The target is the bacterial flagellar protein FliJ.

Target sequence: MAKLDPLIRVRKHAIEQKQKFLASLYAKAEELKNQRDTLETQLAIEAEKTKDLGAEMMGYFGAYADSVHVQIKEIDQVREHLEGRIKMAQDDMRDAFAELKKVEIIDDRRRAEALAELDKKAAEELDEIAINMFRRNNEDD

Starting nanobody, numbered sequentially along the chain: DVQLQESGGGLVQAGGSLRLSCAASGSLERFPFTGWWRQAPGKEREFVARIDSEGGTKLADSVKGRFTISIDSAENTLALQMNRLKPEDTAVYYCFANDPRIYWGQGTQVTVSS

Predicted starting complex, target first:
């Protein structure tokens, strides 16, 4: 039975392009997380280095820590924007799957109808053969 | 939700082979798309291979003839057989499944030394 193969292939290709786009967004999200984790690790290391030093050295650490927290805040703002982009791309993906599903449902129905028509024709041919054999046998009498 | 867990990564010499496996908490064969992506440091995540619910496979040009993707229905695992590995194959490899949400595994490191 013939499928709607060309249209199904086009819909699958569209989904694959959206997978590529989402993969790029997830990769950026991972990069930002790694940058943030690195800053937190560096901050923790410097905090340990300065914990037993005098008040002057704690002042220098405070300025460093403030700078790091600003950088983390900036990274977190970019991450929030990226989360929004990911959400929109996921919604777009959901729409693309719905379109593929619509075509697949139509294709399945067409194949089922074609198979039923072939079964009907086969049954009619068997009936005609039986009628012809009955007729032939009776004509020889 | 589907949870995916990769295994089989490691260090291998150039020309060697590795087999990656991905276990899933739900039936992999129900997904219209399952497969593998990879990401090297400083690079974008790159498509490697996928298999669809009809058994159709697609591989990236850079791995054709060297990598094979398959699903073991009995064990409900997705496998990536990687042969003739090159240093350029060094990356974190991620299992993925898509219907319609994309699910990613945690990743497994593959390192190919020259």
């Amino acid at each position: 039975m013939a499928k709607l193969d060309p249209l199904i292939r086009v819909r699958k290709h569209a989904i694959e392009q959206k997978q590529k786009f989402l993969a790029s967004l997830y990769a950026k999200a991972e990069e930002l997380k790694n940058q943030r984790d690195t800053l937190e690790t560096q901050l923790a290391i410097e905090a340990e280095k300065t914990k037993d030093l005098g008040a002057e050295m704690m002042g220098y650490f405070g300025a460093y820590a403030d700078s790091v927290h600003v950088q983390i805040k900036e990274i977190d703002q970019v991450r929030e924007h990226l989360e929004g982009r990911i959400k929109m791309a996921q919604d777009d993906m959901r729409d693309a799957f719905a379109e593929l599903k619509k075509v697949e449902i139509i294709d399945d129905r067409r194949r089922a109808e074609a198979l039923a028509e072939l079964d009907k024709k086969a049954a009619e041919e068997l009936d005609e053969i039986a009628i012809n054999m009955f007729r032939r046998n009776n004509e020889d009498d | 939700d589907v949870q995916l867990q990769e295994s089989g990564g490691g260090l291998v010499q150039a020309g060697g082979s590795l087999r990656l496996s991905c276990a899933a908490s739900g039936s992999l064969e129900r997904f219209p798309f399952t497969g593998w992506w990879r990401q090297a440091p400083g690079k974008e995540r790159e498509f490697v291979a996928r298999i669809d619910s009809e058994g159709g496979t697609k591989l990236a040009d850079s791995v054709k003839g060297r990598f094979t993707i398959s699903i073991d229905s009995a064990e409900n695992t997705l496998a990536l057989q990687m042969n003739r590995l090159k240093p350029e194959d060094t990356a974190v490899y991620y299992c993925f499944a898509n219907d319609p949400r994309i699910y990613w595994g945690q990743g497994t490191q593959v390192t190919v030394s020259s």

All structures and binding outcomes here are computed predictions, and none comes from an experiment.

## Mutant 1: D99N and P100A

Two mutations go into the nanobody's CDR3: aspartate 99 to asparagine and proline 100 to alanine. Asp99 only grazes the target's Phe97, while Pro100 rests against its Arg94 and Phe97.

The pair ranks higher than the start and becomes the running best. Asn99 still just grazes Phe97. Ala100 leaves Phe97 but keeps Arg94, adding a backbone-to-backbone hydrogen bond with it. The nanobody's Arg101 and Ile102 pick up the target's Gln90, though Ile102 loses Met93 and its Phe33 loses Glu16. Removing proline frees a backbone NH and may let the loop settle against the helix, but neither mutation can be credited alone.

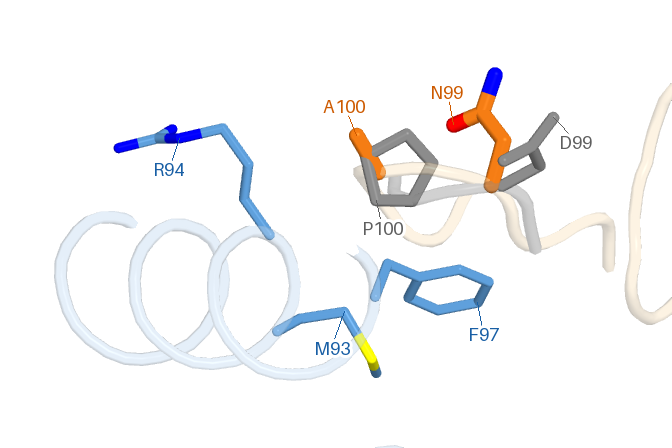
Positions 99 and 100 changing to asparagine and alanine near the target's Met93, Arg94 and Phe97, with old side chains gray, new ones orange and target residues blue. In every panel, a dashed line is a polar contact in that particular model; the text goes by what most predictions agree on, which may be fewer bonds.

## Mutant 2: P32Y

In CDR1, proline 32 goes to tyrosine. The proline touches only the target's Phe97.

This mutant ranks higher and takes over as the running best, carrying all three mutations forward. Tyr32 lies against the target's Lys12, Phe97, Leu100 and Glu104 and hydrogen bonds to Glu104, while the nanobody's Ala100 loses its packing on Arg94. The ring probably covers nonpolar surface that proline cannot reach, with the hydroxyl anchoring its far end.

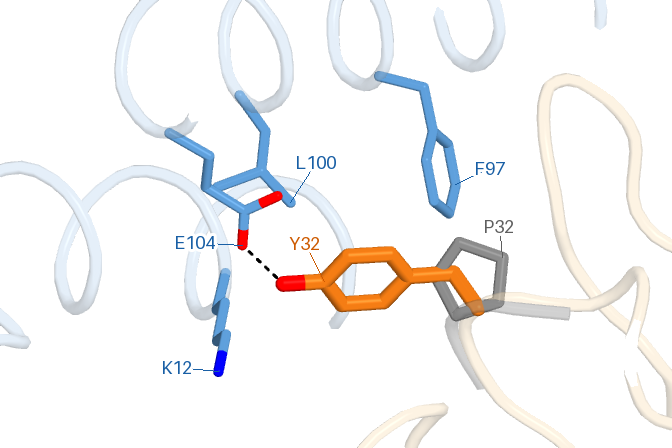
Proline 32 to tyrosine, beside the target's Lys12, Phe97, Leu100 and Glu104.

## Mutant 3: D52I

Aspartate 52 in CDR2 goes to isoleucine. The aspartate forms a salt bridge with the target's Lys12 in the starting design but hardly reaches it in the running best.

The mutant ranks far lower, with no reliable binding pose. So faint a contact does not explain that. Perhaps the charge still helps near the lysine, or the aspartate supports the loop's shape.

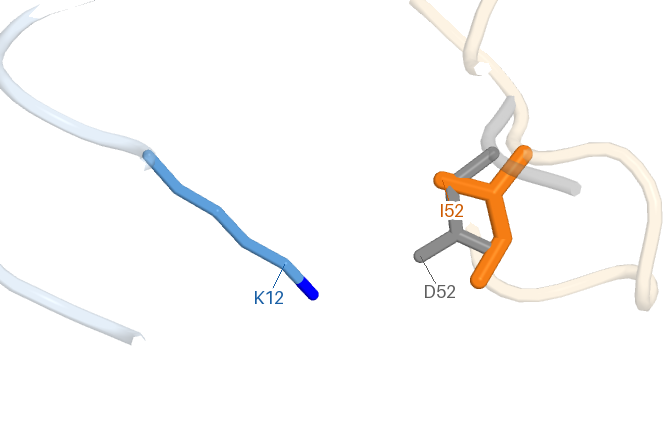
Aspartate 52 to isoleucine, overlaid on the earlier pose near the target's Lys12.

## Mutant 4: Y32F

Tyrosine 32 goes to phenylalanine, which removes only the hydroxyl. The tyrosine contacts the target's Lys12, Phe97 and Leu100 and hydrogen bonds to Glu104.

Phenylalanine ranks far lower, and the complex can no longer be modelled with confidence. Evidently the ring alone is not enough, which points to a role for the bond to Glu104.

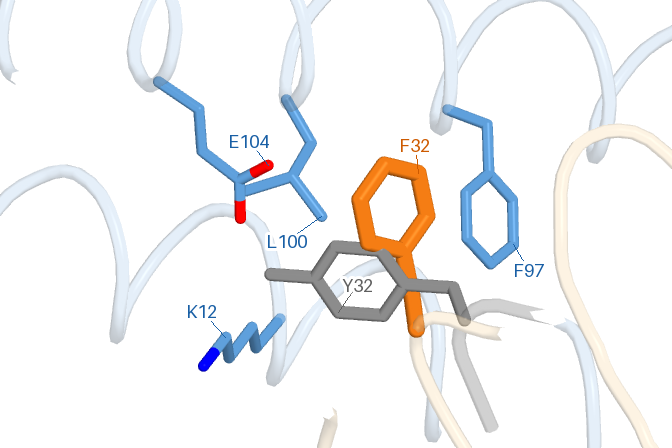
Tyrosine 32 to phenylalanine, with the target's Lys12, Phe97, Leu100 and Glu104.

## Mutant 5: F96N

At the base of CDR3, phenylalanine 96 goes to asparagine. The ring sits against the target's Gln19.

The result ranks far lower and has no dependable pose. Asparagine could in principle hydrogen bond to glutamine, but this spot seems to need a broad nonpolar face, perhaps also to support the nanobody's own loop.

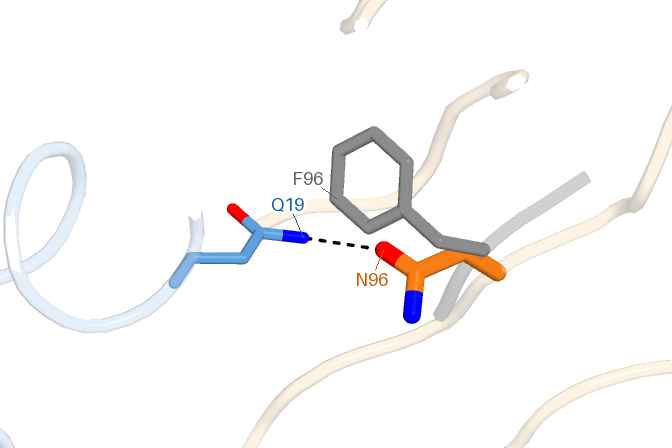
Phenylalanine 96 to asparagine, next to the target's Gln19.

## Mutant 6: Y32E and A100T

Tyrosine 32 goes to glutamate and alanine 100 to threonine. Tyr32 spans the target's patch of Lys12, Phe97, Leu100 and Glu104, and Ala100 bonds to Arg94 through the backbone.

Together they rank far lower, leaving the pose uncertain. Glutamate could be repelled by Glu104, and branched threonine could crowd the backbone bond. Either might be responsible.

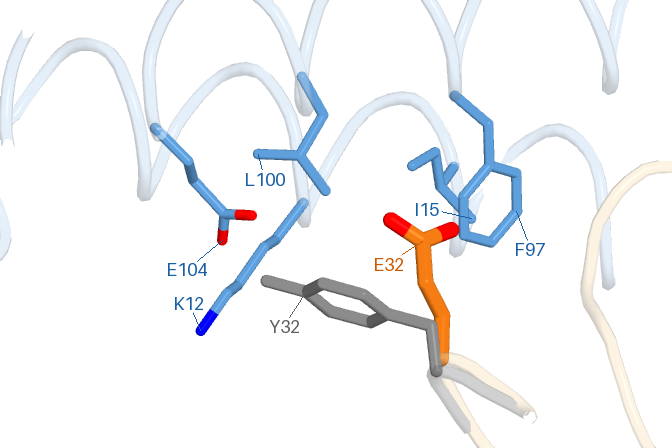
Tyrosine 32 to glutamate, overlaid on the earlier pose among the target's Lys12, Ile15, Phe97, Leu100 and Glu104.

## Mutant 7: N99Y

Asparagine 99 in CDR3 goes to tyrosine. The asparagine only brushes the target's Phe97.

This one ranks far lower, and no convincing pose emerges. The contacts offer little explanation, though a large ring may disturb the loop between the nanobody's Asn98 and Ala100, which both hydrogen bond to the target.

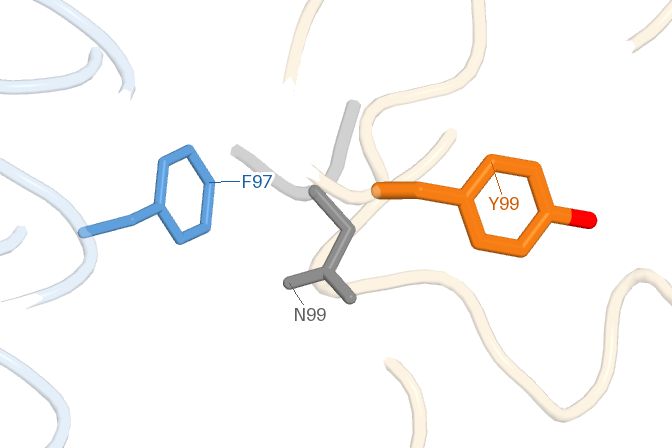
Asparagine 99 to tyrosine, overlaid on the earlier pose by the target's Phe97.

## Mutant 8: Y32R and A100L

Tyrosine 32 goes to arginine and alanine 100 to leucine. The tyrosine covers the patch around the target's Phe97 and bonds to Glu104, while the alanine's backbone meets Arg94.

The combination ranks far lower, without a trustworthy pose. Arginine might pair with Glu104, but it also brings positive charge near Lys12, and leucine adds bulk at a close backbone approach. Their effects cannot be separated.

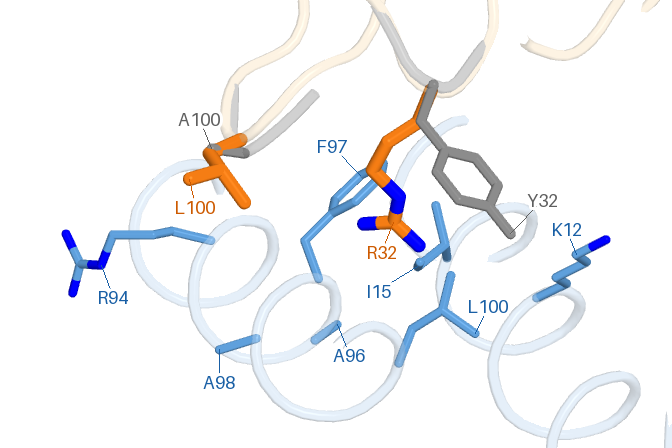
Tyrosine 32 to arginine and alanine 100 to leucine, overlaid on the earlier pose with the target's Lys12, Ile15, Arg94, Phe97 and Leu100.

## Mutant 9: F96R

Phenylalanine 96, which leans on the target's Gln19, goes to arginine.

Arginine ranks far lower, and its placement on the target is unresolved. With a small polar residue and a long charged one both faring badly, the likely need is nonpolar packing, which size alone does not supply.

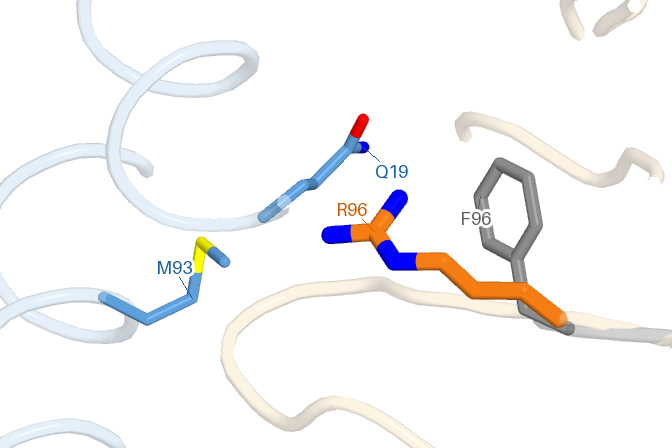
Phenylalanine 96 to arginine, overlaid on the earlier pose near the target's Gln19 and Met93.

## Mutant 10: K58Y and A100L

Lysine 58 in CDR2 goes to tyrosine, and alanine 100 to leucine. Lys58 forms a salt bridge with the target's Glu16, and Ala100 makes the backbone bond to Arg94.

These mutations rank far lower and yield no credible pose. Tyrosine cannot keep the salt bridge. Leucine 100 has now appeared in two poor mutants, which makes it suspect, but each carries another plausible cause.

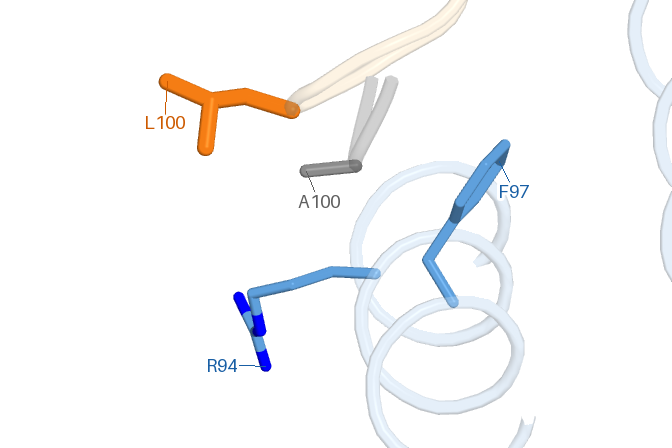
Alanine 100 to leucine, overlaid on the earlier pose beside the target's Arg94 and Phe97.

## Mutant 11: N98S

Asparagine 98 in CDR3 goes to serine. The asparagine hydrogen bonds to the target's Gln19 and nestles against Met93 and Phe97.

Serine ranks far lower. It keeps the Gln19 bond but loses both packing contacts. The nanobody's Phe33, Tyr94 and Phe96 also come away from the target's Phe97, Glu30 and Gln19, respectively. Its Asn99 gains Phe97, and its Glu54 pairs with Lys12 but sits near the like-charged Glu104. Asparagine apparently fills space as well as bonding, and serine is too short to do both.

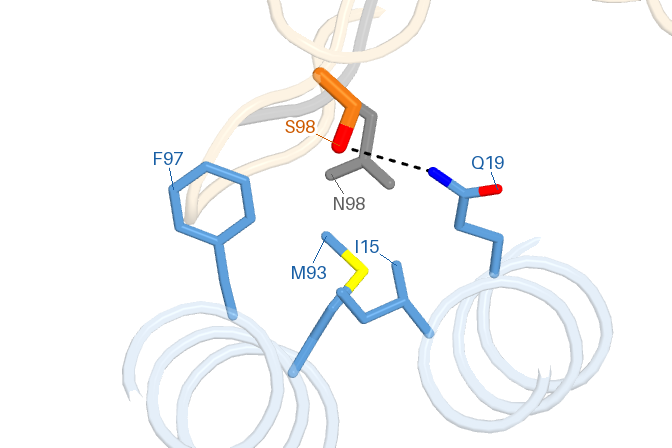
Asparagine 98 to serine, among the target's Ile15, Gln19, Met93 and Phe97.

## Mutant 12: Y32N and F33M

In CDR1, tyrosine 32 goes to asparagine and phenylalanine 33 to methionine. Both rings touch the target's Lys12 and Phe97, with Tyr32 also reaching Leu100 and Glu104, and Phe33 reaching Ile15.

The double mutant ranks far lower and finds no settled pose. Losing both rings probably leaves this patch poorly covered, though each mutation's share is unknown.

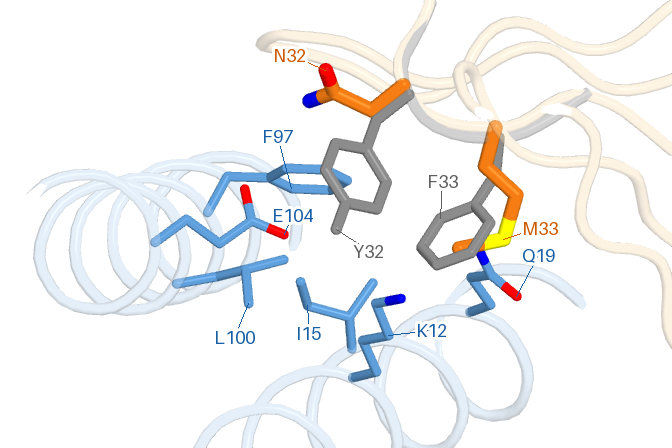
Tyrosine 32 to asparagine and phenylalanine 33 to methionine, overlaid on the earlier pose with the target's Lys12, Ile15, Gln19, Phe97, Leu100 and Glu104.

## Mutant 13: F33I and A100F

Phenylalanine 33 goes to isoleucine and alanine 100 to phenylalanine. Phe33 sits against the target's Lys12, Ile15 and Phe97, and Ala100 is backbone-bonded to Arg94.

This pairing ranks far lower, with no pose to rely on. Isoleucine lacks the ring's flat reach, and phenylalanine may be too large at 100, but neither is tested alone.

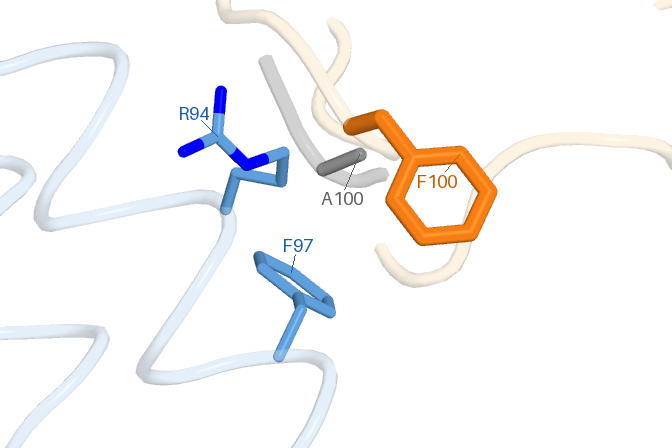
Alanine 100 to phenylalanine, overlaid on the earlier pose near the target's Arg94 and Phe97.

## Mutant 14: K58D

Lysine 58 goes to aspartate, reversing the charge of the residue that pairs with the target's Glu16.

The reversal ranks lower. Asp58 makes no lasting target contact, and the framework's contacts shift. The nanobody's Trp37 trades the target's Ala23 for Glu16 and a hydrogen bond to Gln19, and its Glu44 meets Lys20. Its Arg45 loses Ala27 and a salt bridge with Glu30. Replacing attraction to Glu16 with repulsion plausibly causes the shift.

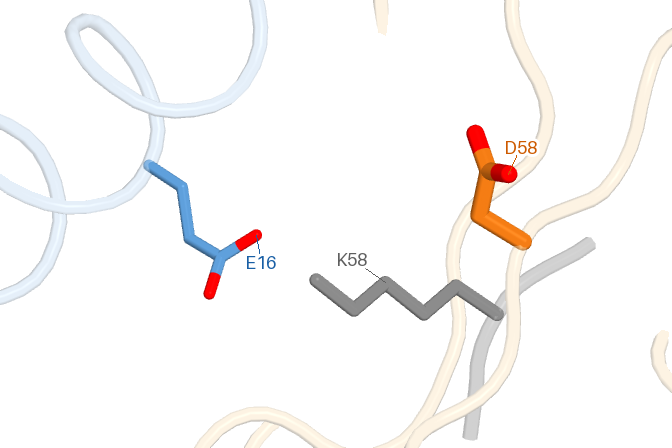
Lysine 58 to aspartate, opposite the target's Glu16.

## Mutant 15: Y32L

Tyrosine 32 goes to leucine. The tyrosine packs against the target's Lys12, Phe97, Leu100 and Glu104, hydrogen bonding to the last.

Leucine ranks lower. It keeps the first three contacts and adds Ile15, but loses Glu104. The nanobody's Phe33 trades the target's Phe97 for Glu16, and its Arg45 loses Ala27 and Glu30, while its Trp37 bonds to Gln19 and its Asn99 gains Phe97. As with phenylalanine, the missing hydroxyl probably matters, though the contacts do not explain why leucine suffers less.

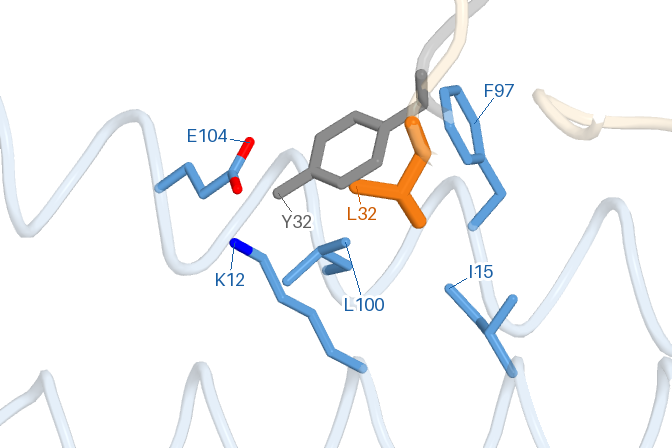
Tyrosine 32 to leucine, with the target's Lys12, Ile15, Phe97, Leu100 and Glu104.

## Mutant 16: A100D

Alanine 100 goes to aspartate. The alanine's one contact is its backbone hydrogen bond with the target's Arg94.

Despite the arginine's opposite charge, aspartate ranks far lower and gives no secure pose. Such a close backbone approach may leave little room for a larger, charged side chain that needs water around it.

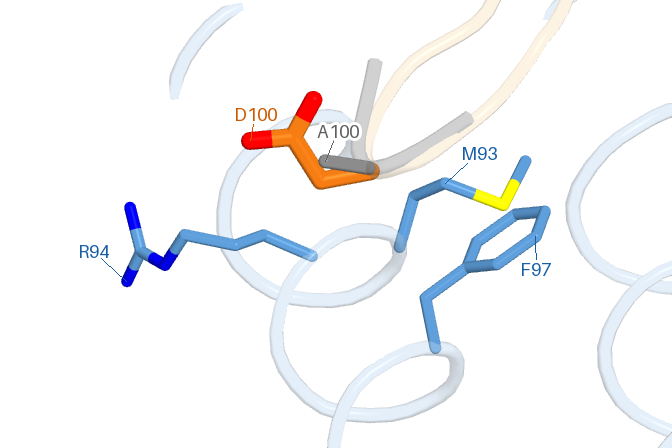
Alanine 100 to aspartate, overlaid on the earlier pose beside the target's Met93, Arg94 and Phe97.

## The best design and what FliJ wants

The best overall is mutant 2, combining proline 32 to tyrosine, aspartate 99 to asparagine and proline 100 to alanine. It ranks far higher than the start, and its interface is predicted with confidence.

Final sequence: DVQLQESGGGLVQAGGSLRLSCAASGSLERFYFTGWWRQAPGKEREFVARIDSEGGTKLADSVKGRFTISIDSAENTLALQMNRLKPEDTAVYYCFANNARIYWGQGTQVTVSS

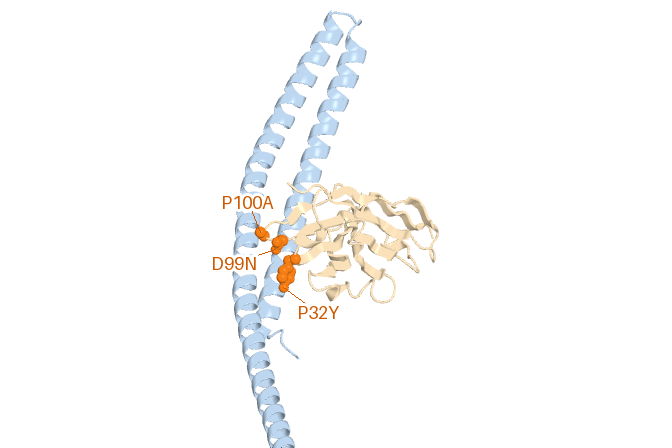
The final complex, with FliJ pale blue, the nanobody pale orange and the side chains that differ from the start as orange spheres.

The predictions favor aromatic CDR1 residues over the helical surface around FliJ's Phe97. Tyrosine suits nanobody position 32, where it both packs and bonds to the target's Glu104. Phe33 adds contact with Ile15, though it is never mutated alone.

In CDR3, they favor phenylalanine at 96 against the target's Gln19, and asparagine at 98 to bond with Gln19 while packing on Met93 and Phe97. Small alanine at 100 fits a backbone bond to FliJ's Arg94. In CDR2, positive Lys58 complements the target's Glu16. The framework's Trp37, Arg45, Tyr94 and Trp104 cover FliJ from Gln19 to Glu30, but their importance is untested.

The changes to avoid, on these predictions, are dropping the hydroxyl at 32, making 96 polar or charged, shortening 98, and putting an acid at 58 or 100. Larger residues at 100 also look risky. Even the nanobody's Asp52 and Asn99, which scarcely meet the target, are poor places to try a bulkier, more hydrophobic side chain.